# Fitting a minibinder to a Brevundimonas BLUF protein

The starting design is a 74-residue minibinder with no reliably predicted position on its target, a BLUF domain-containing protein from Brevundimonas. All structures here are computed, and effects on binding are inferred from the modelled interfaces, not measured.

Target sequence: MARSLERLAYRSRATVSVDSLLLIADVLAVSQRNNRRDGVSGALTYSDGVFFQVVEGYPEDLDRLLRRLSEDPRHSAITIVHRAPVAGRLFGEWSMTAPRIAPDLAPAMKKAVEESDIAPSLAIETLRRLATASPQAD

Starting binder: RKPTREEYLEEFKSWLPEEMSELEAKAFIRVAPLFVEAGLMSREGFEVFLDLMEDEYGVDSDYIDEYREKYLNN

Each trial mutates the incumbent, the best design so far, and is compared with it. Mutations are always in the binder.

## The binder's first two helices

Problem: What do E24->N and A38->V, both in helix 2, do to the starting design?

Solution: The pair is predicted to bind worse. One removes a negative charge and the other adds a branched side chain, but neither design settles on the target, so contacts offer no explanation.

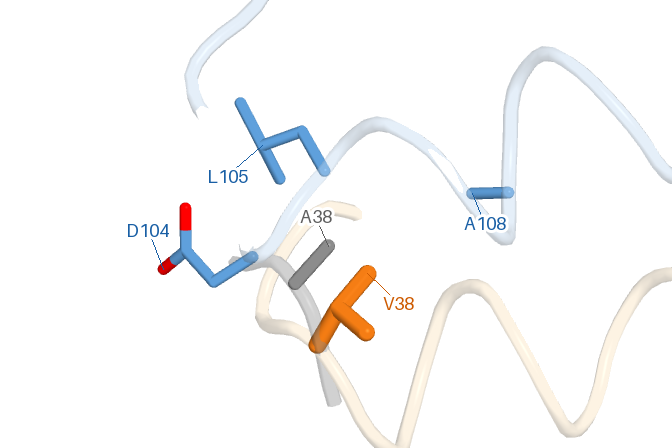
A38->V near target D104, L105 and A108, with the old side chain gray, the new one orange and target residues blue. In every panel, a dashed line is a polar contact in that particular model; the text counts only contacts that most of the models share.

Problem: How does V31->K, in the middle of helix 2, fare?

Solution: Predicted affinity decreases. A compact hydrophobic residue becomes long and positively charged, and the binder's placement remains uncertain.

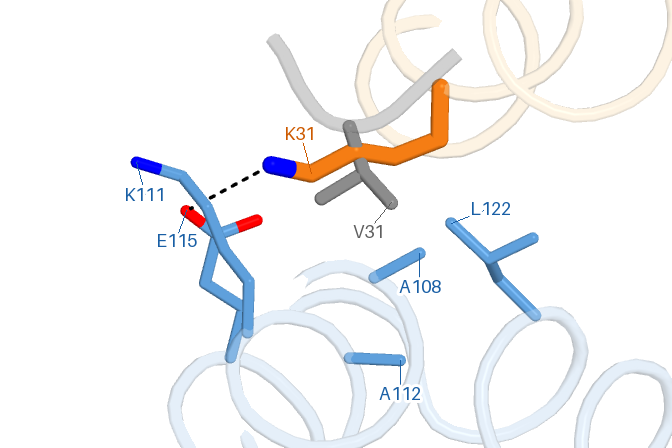
V31->K with target A108, K111, E115 and L122.

Problem: What follows from E11->D in helix 1 together with F35->W in helix 2?

Solution: Predicted binding is greatly improved, and this becomes the incumbent. A well-defined complex appears. Binder D11 forms a salt bridge with target R129, while W35 lies against target L122, E125, T126 and R129 and hydrogen-bonds to T126. Tryptophan offers a broad ring and an NH donor that phenylalanine lacks, which plausibly suits this partly polar patch. The credit belongs to the pair.

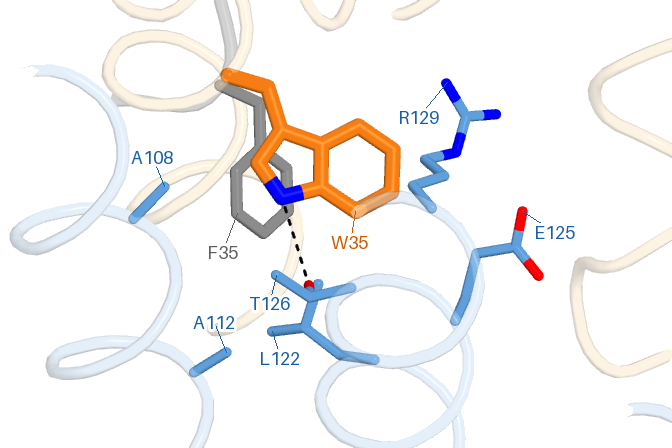
F35->W with target L122, E125, T126 and R129.

## Helix 2 and the loop beyond it

Problem: What happens with E24->D and, in the following loop, L40->I?

Solution: The variant is predicted to bind far worse, and its placement becomes unreliable. In the incumbent, E24 rests on target I118 and A119, while L40 touches target L105 and L130 and makes a backbone hydrogen bond to R129. Aspartate shortens the reach and isoleucine moves a branch toward the backbone, so either could spoil the fit.

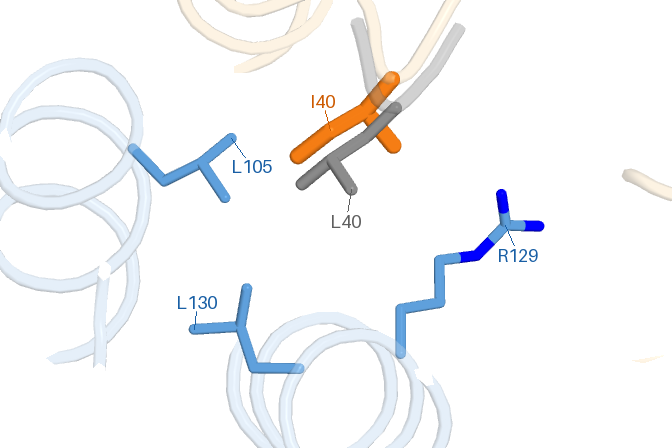
L40->I with target L105, R129 and L130.

Problem: Suppose helix 2 takes F28->V and V31->Y. What is the result?

Solution: The pair underperforms in silico. F28 covers target A119, S121 and L122, whereas valine only grazes A119 and L122. Y31 keeps valine's contacts with target K111, A112 and L122 and adds hydrogen bonds to T126 and the A108 backbone. Binder W15 gains target S121 and L122, but A27 loses E115 and L34 loses P107. The new hydrogen bonds apparently do not repay the lost packing.

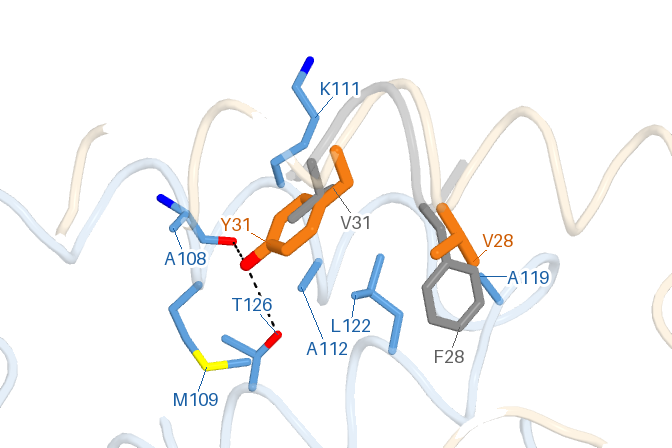
V31->Y and F28->V with target A108, K111, A119, L122 and T126.

Problem: How does the same helix respond to E24->T and L34->K?

Solution: Predicted affinity falls sharply, leaving no dependable arrangement. The incumbent's L34 sits against target P107, A108 and K111, so lysine would bring positive charge beside another lysine. Threonine may also fall short of target I118 and A119, and the two effects cannot be separated.

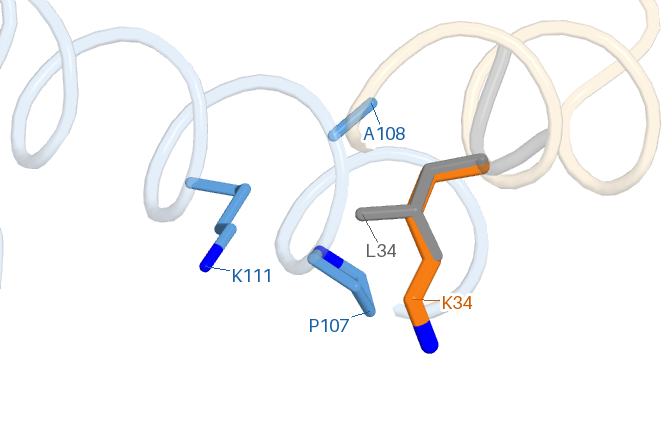
L34->K, overlaid on the earlier design's pose, with target P107, A108 and K111.

## Helix 1 and its helix 2 neighbors

Problem: What do W15->F in helix 1 and V31->F in helix 2 produce?

Solution: Together they are predicted to impair binding. F15 retains tryptophan's contact with target E125, F31 adds target A108, and binder L40 gains target R129. However, A27 loses target E115, F28 loses target A119, and D11 nears the like-charged target E125, although R30 moves away from the like-charged target K111. A ring at 31 may nudge helix 2 out of place.

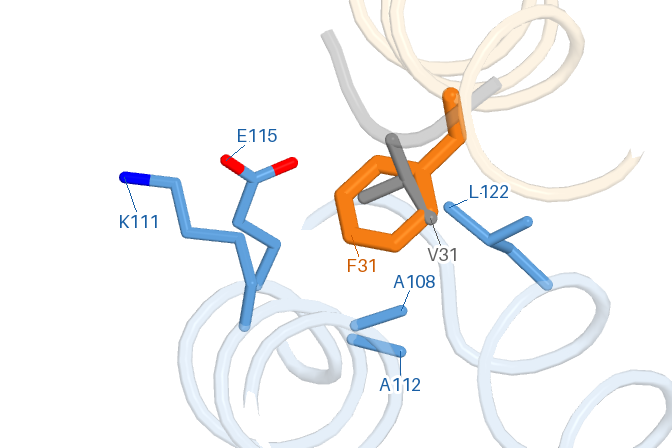
V31->F with target A108, K111, A112 and L122.

Problem: What about exchanging aromatics through W15->Y and W35->F?

Solution: Predicted binding is much reduced. Y15 keeps target E125 and adds a hydrogen bond to R129. F35 touches target A108, T126 and R129, but gives up L122, E125 and the hydrogen bond to T126. Binder L40 also loses its backbone bond to target R129. Losing tryptophan at 35 is a plausible cause, though tyrosine may contribute.

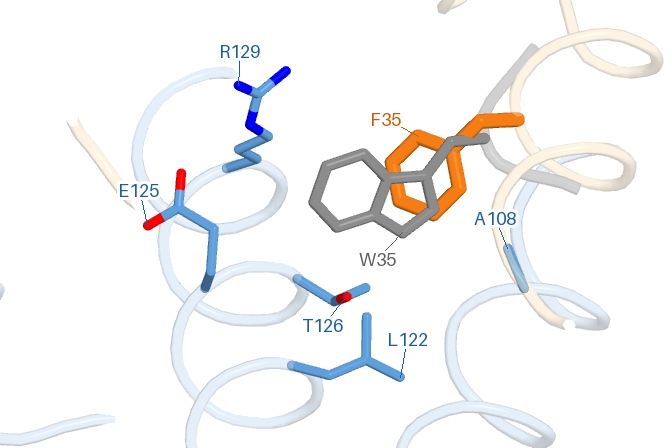
W35->F with target A108, L122, E125, T126 and R129.

Problem: Where do W15->R and L34->I lead?

Solution: This design is predicted to bind much worse and has no clear docking position. Arginine might pair with target E125, which W15 touches, but target R128 and R129 lie nearby and could repel it. Isoleucine may also fit target P107, A108 and K111 less well than leucine does.

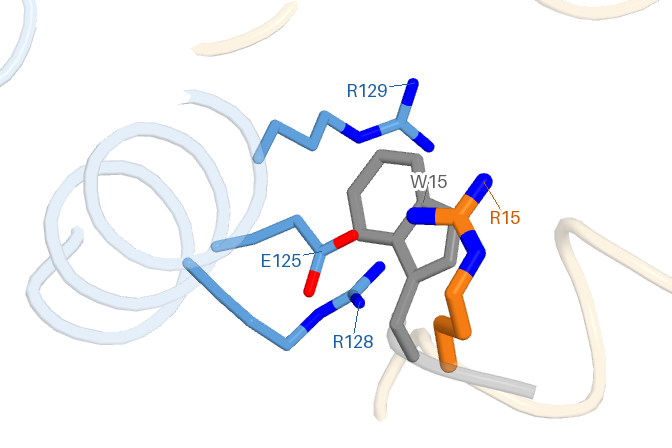
W15->R, overlaid on the earlier design's pose, with target E125, R128 and R129.

Problem: What is the effect of D11->A with A27->Y?

Solution: The variant underperforms badly in silico, and the complex becomes uncertain. Alanine cannot make D11's salt bridge to target R129, and tyrosine puts a large ring where A27 approaches target E115 with only a methyl group. Lost attraction, crowding or both could be responsible.

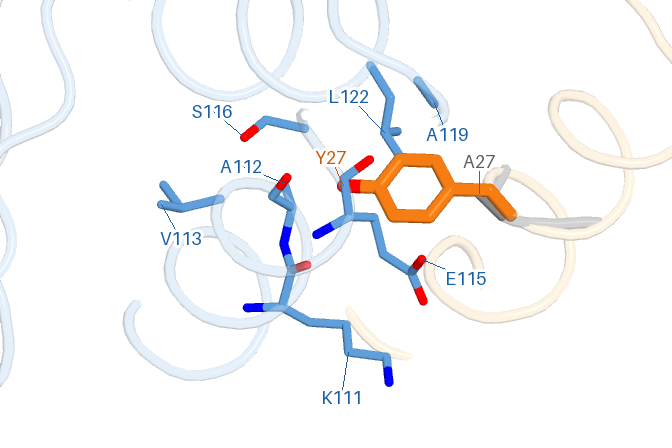
A27->Y, overlaid on the earlier design's pose, with target K111, A112, E115 and L122.

## The contact face of helix 2 and its flanking loops

Problem: How does A38->M, near the end of helix 2, fare alone?

Solution: Predicted affinity decreases steeply. Alanine touches target L105, and methionine extends to A108 and L130 as well. Binder R30 gains target K111, but F28 loses A119, L34 loses P107 and L40 loses L105. The longer side chain seems to gain its contacts by displacing other parts of the binder.

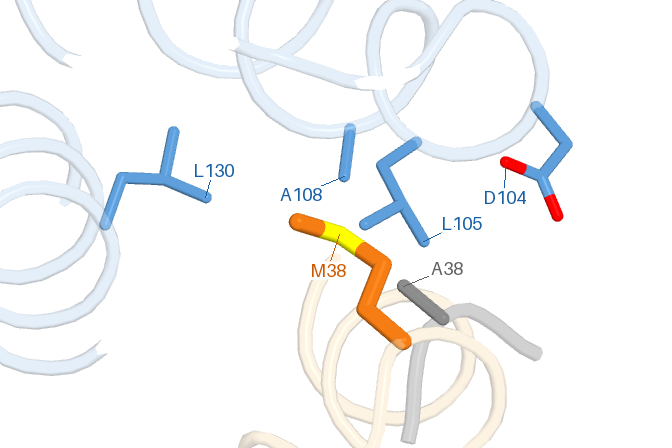
A38->M with target L105, A108 and L130.

Problem: What comes of A27->H and W35->M?

Solution: They are predicted to impair binding severely, with no trustworthy placement. Methionine has neither the flat ring that W35 spreads over target L122, E125, T126 and R129 nor its donor for T126. Histidine, like tyrosine before it, may crowd target E115.

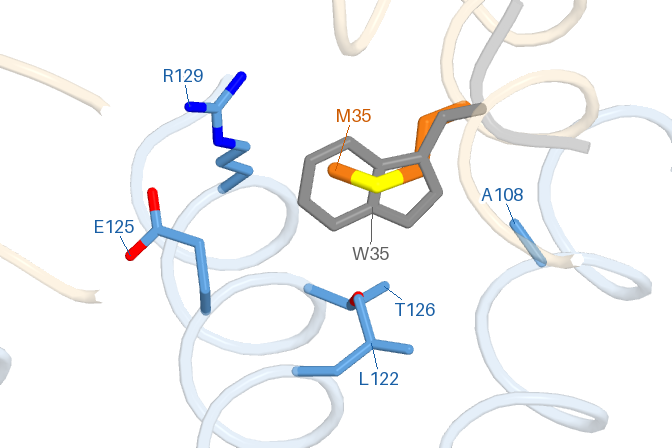
W35->M with target L122, E125, T126 and R129.

Problem: What if P17->F, in the loop after helix 1, accompanies A38->V?

Solution: Predicted binding is strongly reduced. F17 keeps proline's contact with target S121 and adds H82 and P120, while V38 still touches target L105. These contacts do not explain the drop. The loop may need proline's rigidity, or position 38 may again lack room.

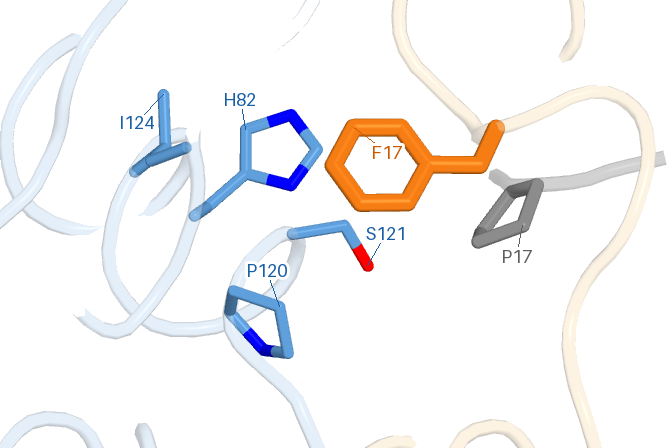
P17->F with target H82, P120 and S121.

## Around the edges of the interface

Problem: What does W15->F do by itself?

Solution: It is predicted to bind better and becomes the incumbent. The smaller ring still rests on target E125, and binder L40 now lies against target R129, perhaps because the binder settles differently. This also points to V31->F as the liability when the two mutations were combined.

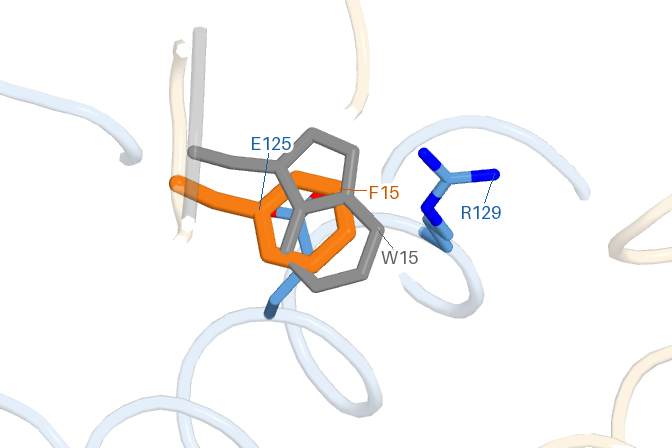
W15->F with target E125 and R129.

Problem: How does L23->F, early in helix 2, compare?

Solution: Predicted affinity decreases. Leucine and phenylalanine both merely brush target I118, so the ring adds hydrophobic surface without finding a new partner. The contacts show no clear cause for the decline.

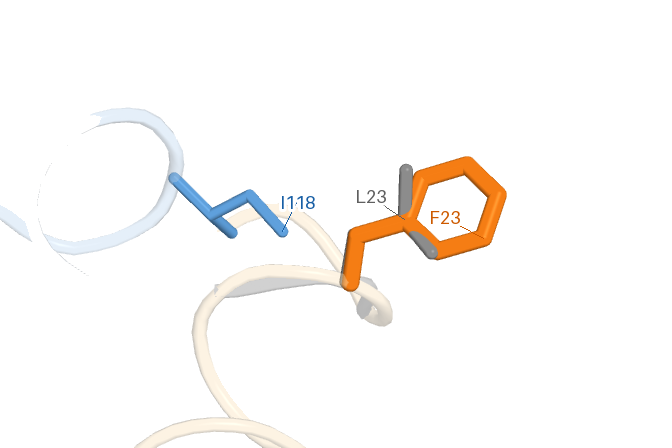
L23->F with target I118.

Problem: What happens when F15->W is combined with A38->L?

Solution: The design is predicted to bind far worse and loses its defined position. The previous incumbent docked with W15 against target E125 and differs from this variant only at 38, which implicates leucine. As with methionine, the space beside target L105 appears too tight.

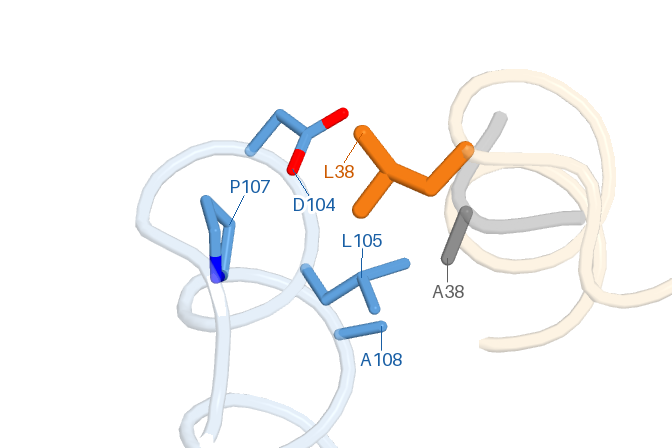
A38->L with target D104, L105, P107 and A108.

Problem: What do L23->E and L40->F give?

Solution: The pair outperforms the incumbent in silico and replaces it. E23 only skims target I118, and a charged side chain may suit such a peripheral position. F40 keeps leucine's contacts with target L105, R129 and L130, including the backbone hydrogen bond to R129. Its ring may fill that patch more fully, but the contact partners are unchanged and neither mutation is tested alone.

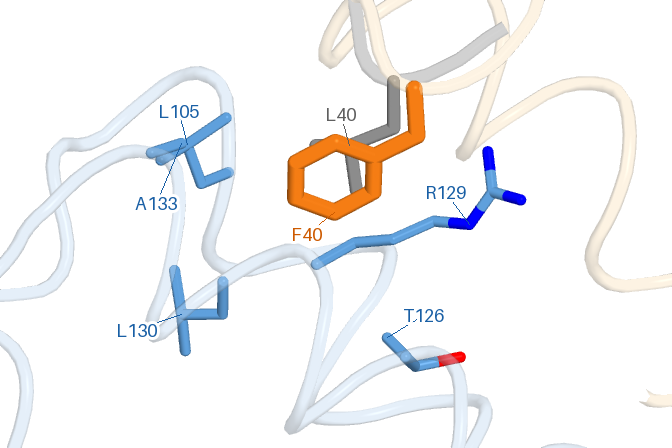
L40->F with target L105, R129, L130 and A133.

## What the target asks of a binder

The best design carries E11->D, W15->F, L23->E, F35->W and L40->F. It has a confidently modelled interface and is predicted to bind far better than the start.

Final binder: RKPTREEYLEDFKSFLPEEMSEEEAKAFIRVAPLWVEAGFMSREGFEVFLDLMEDEYGVDSDYIDEYREKYLNN

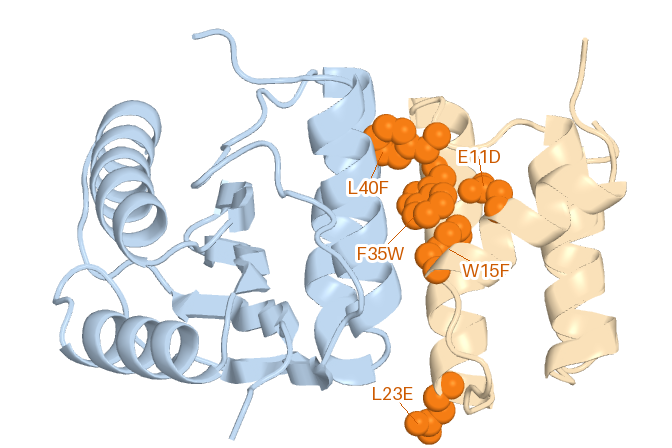
The whole final complex, with the target pale blue, the binder pale orange and side chains that differ from the start as orange spheres.

The predictions favor a binder that lays helix 2 across the target's helices between L105 and L130. At the center they favor W35, combining broad packing with a hydrogen bond to target T126. Target R129 takes a salt bridge from D11 and a backbone hydrogen bond from position 40, where phenylalanine also covers target L105 and L130. Against target E125, F15 is preferred to tryptophan.

Along helix 2, the favored design keeps aromatic F28 on target A119, S121 and L122, compact V31 against K111 and L122, and L34 on P107, A108 and K111. Binder E24 rests on target I118, P17 meets target S121, and R30 forms a salt bridge with target E115 despite the nearby K111. Support for many of these choices comes only from paired mutations or modelled contacts.

The predictions argue most clearly against bulk at 38 and rings at 23 or 31. More tentatively, they disfavor enlarging A27, replacing W35, or adding positive charge at 15 or 34. On this surface, a side chain that reaches more target residues is often a poor trade if its neighbors lose their own contacts.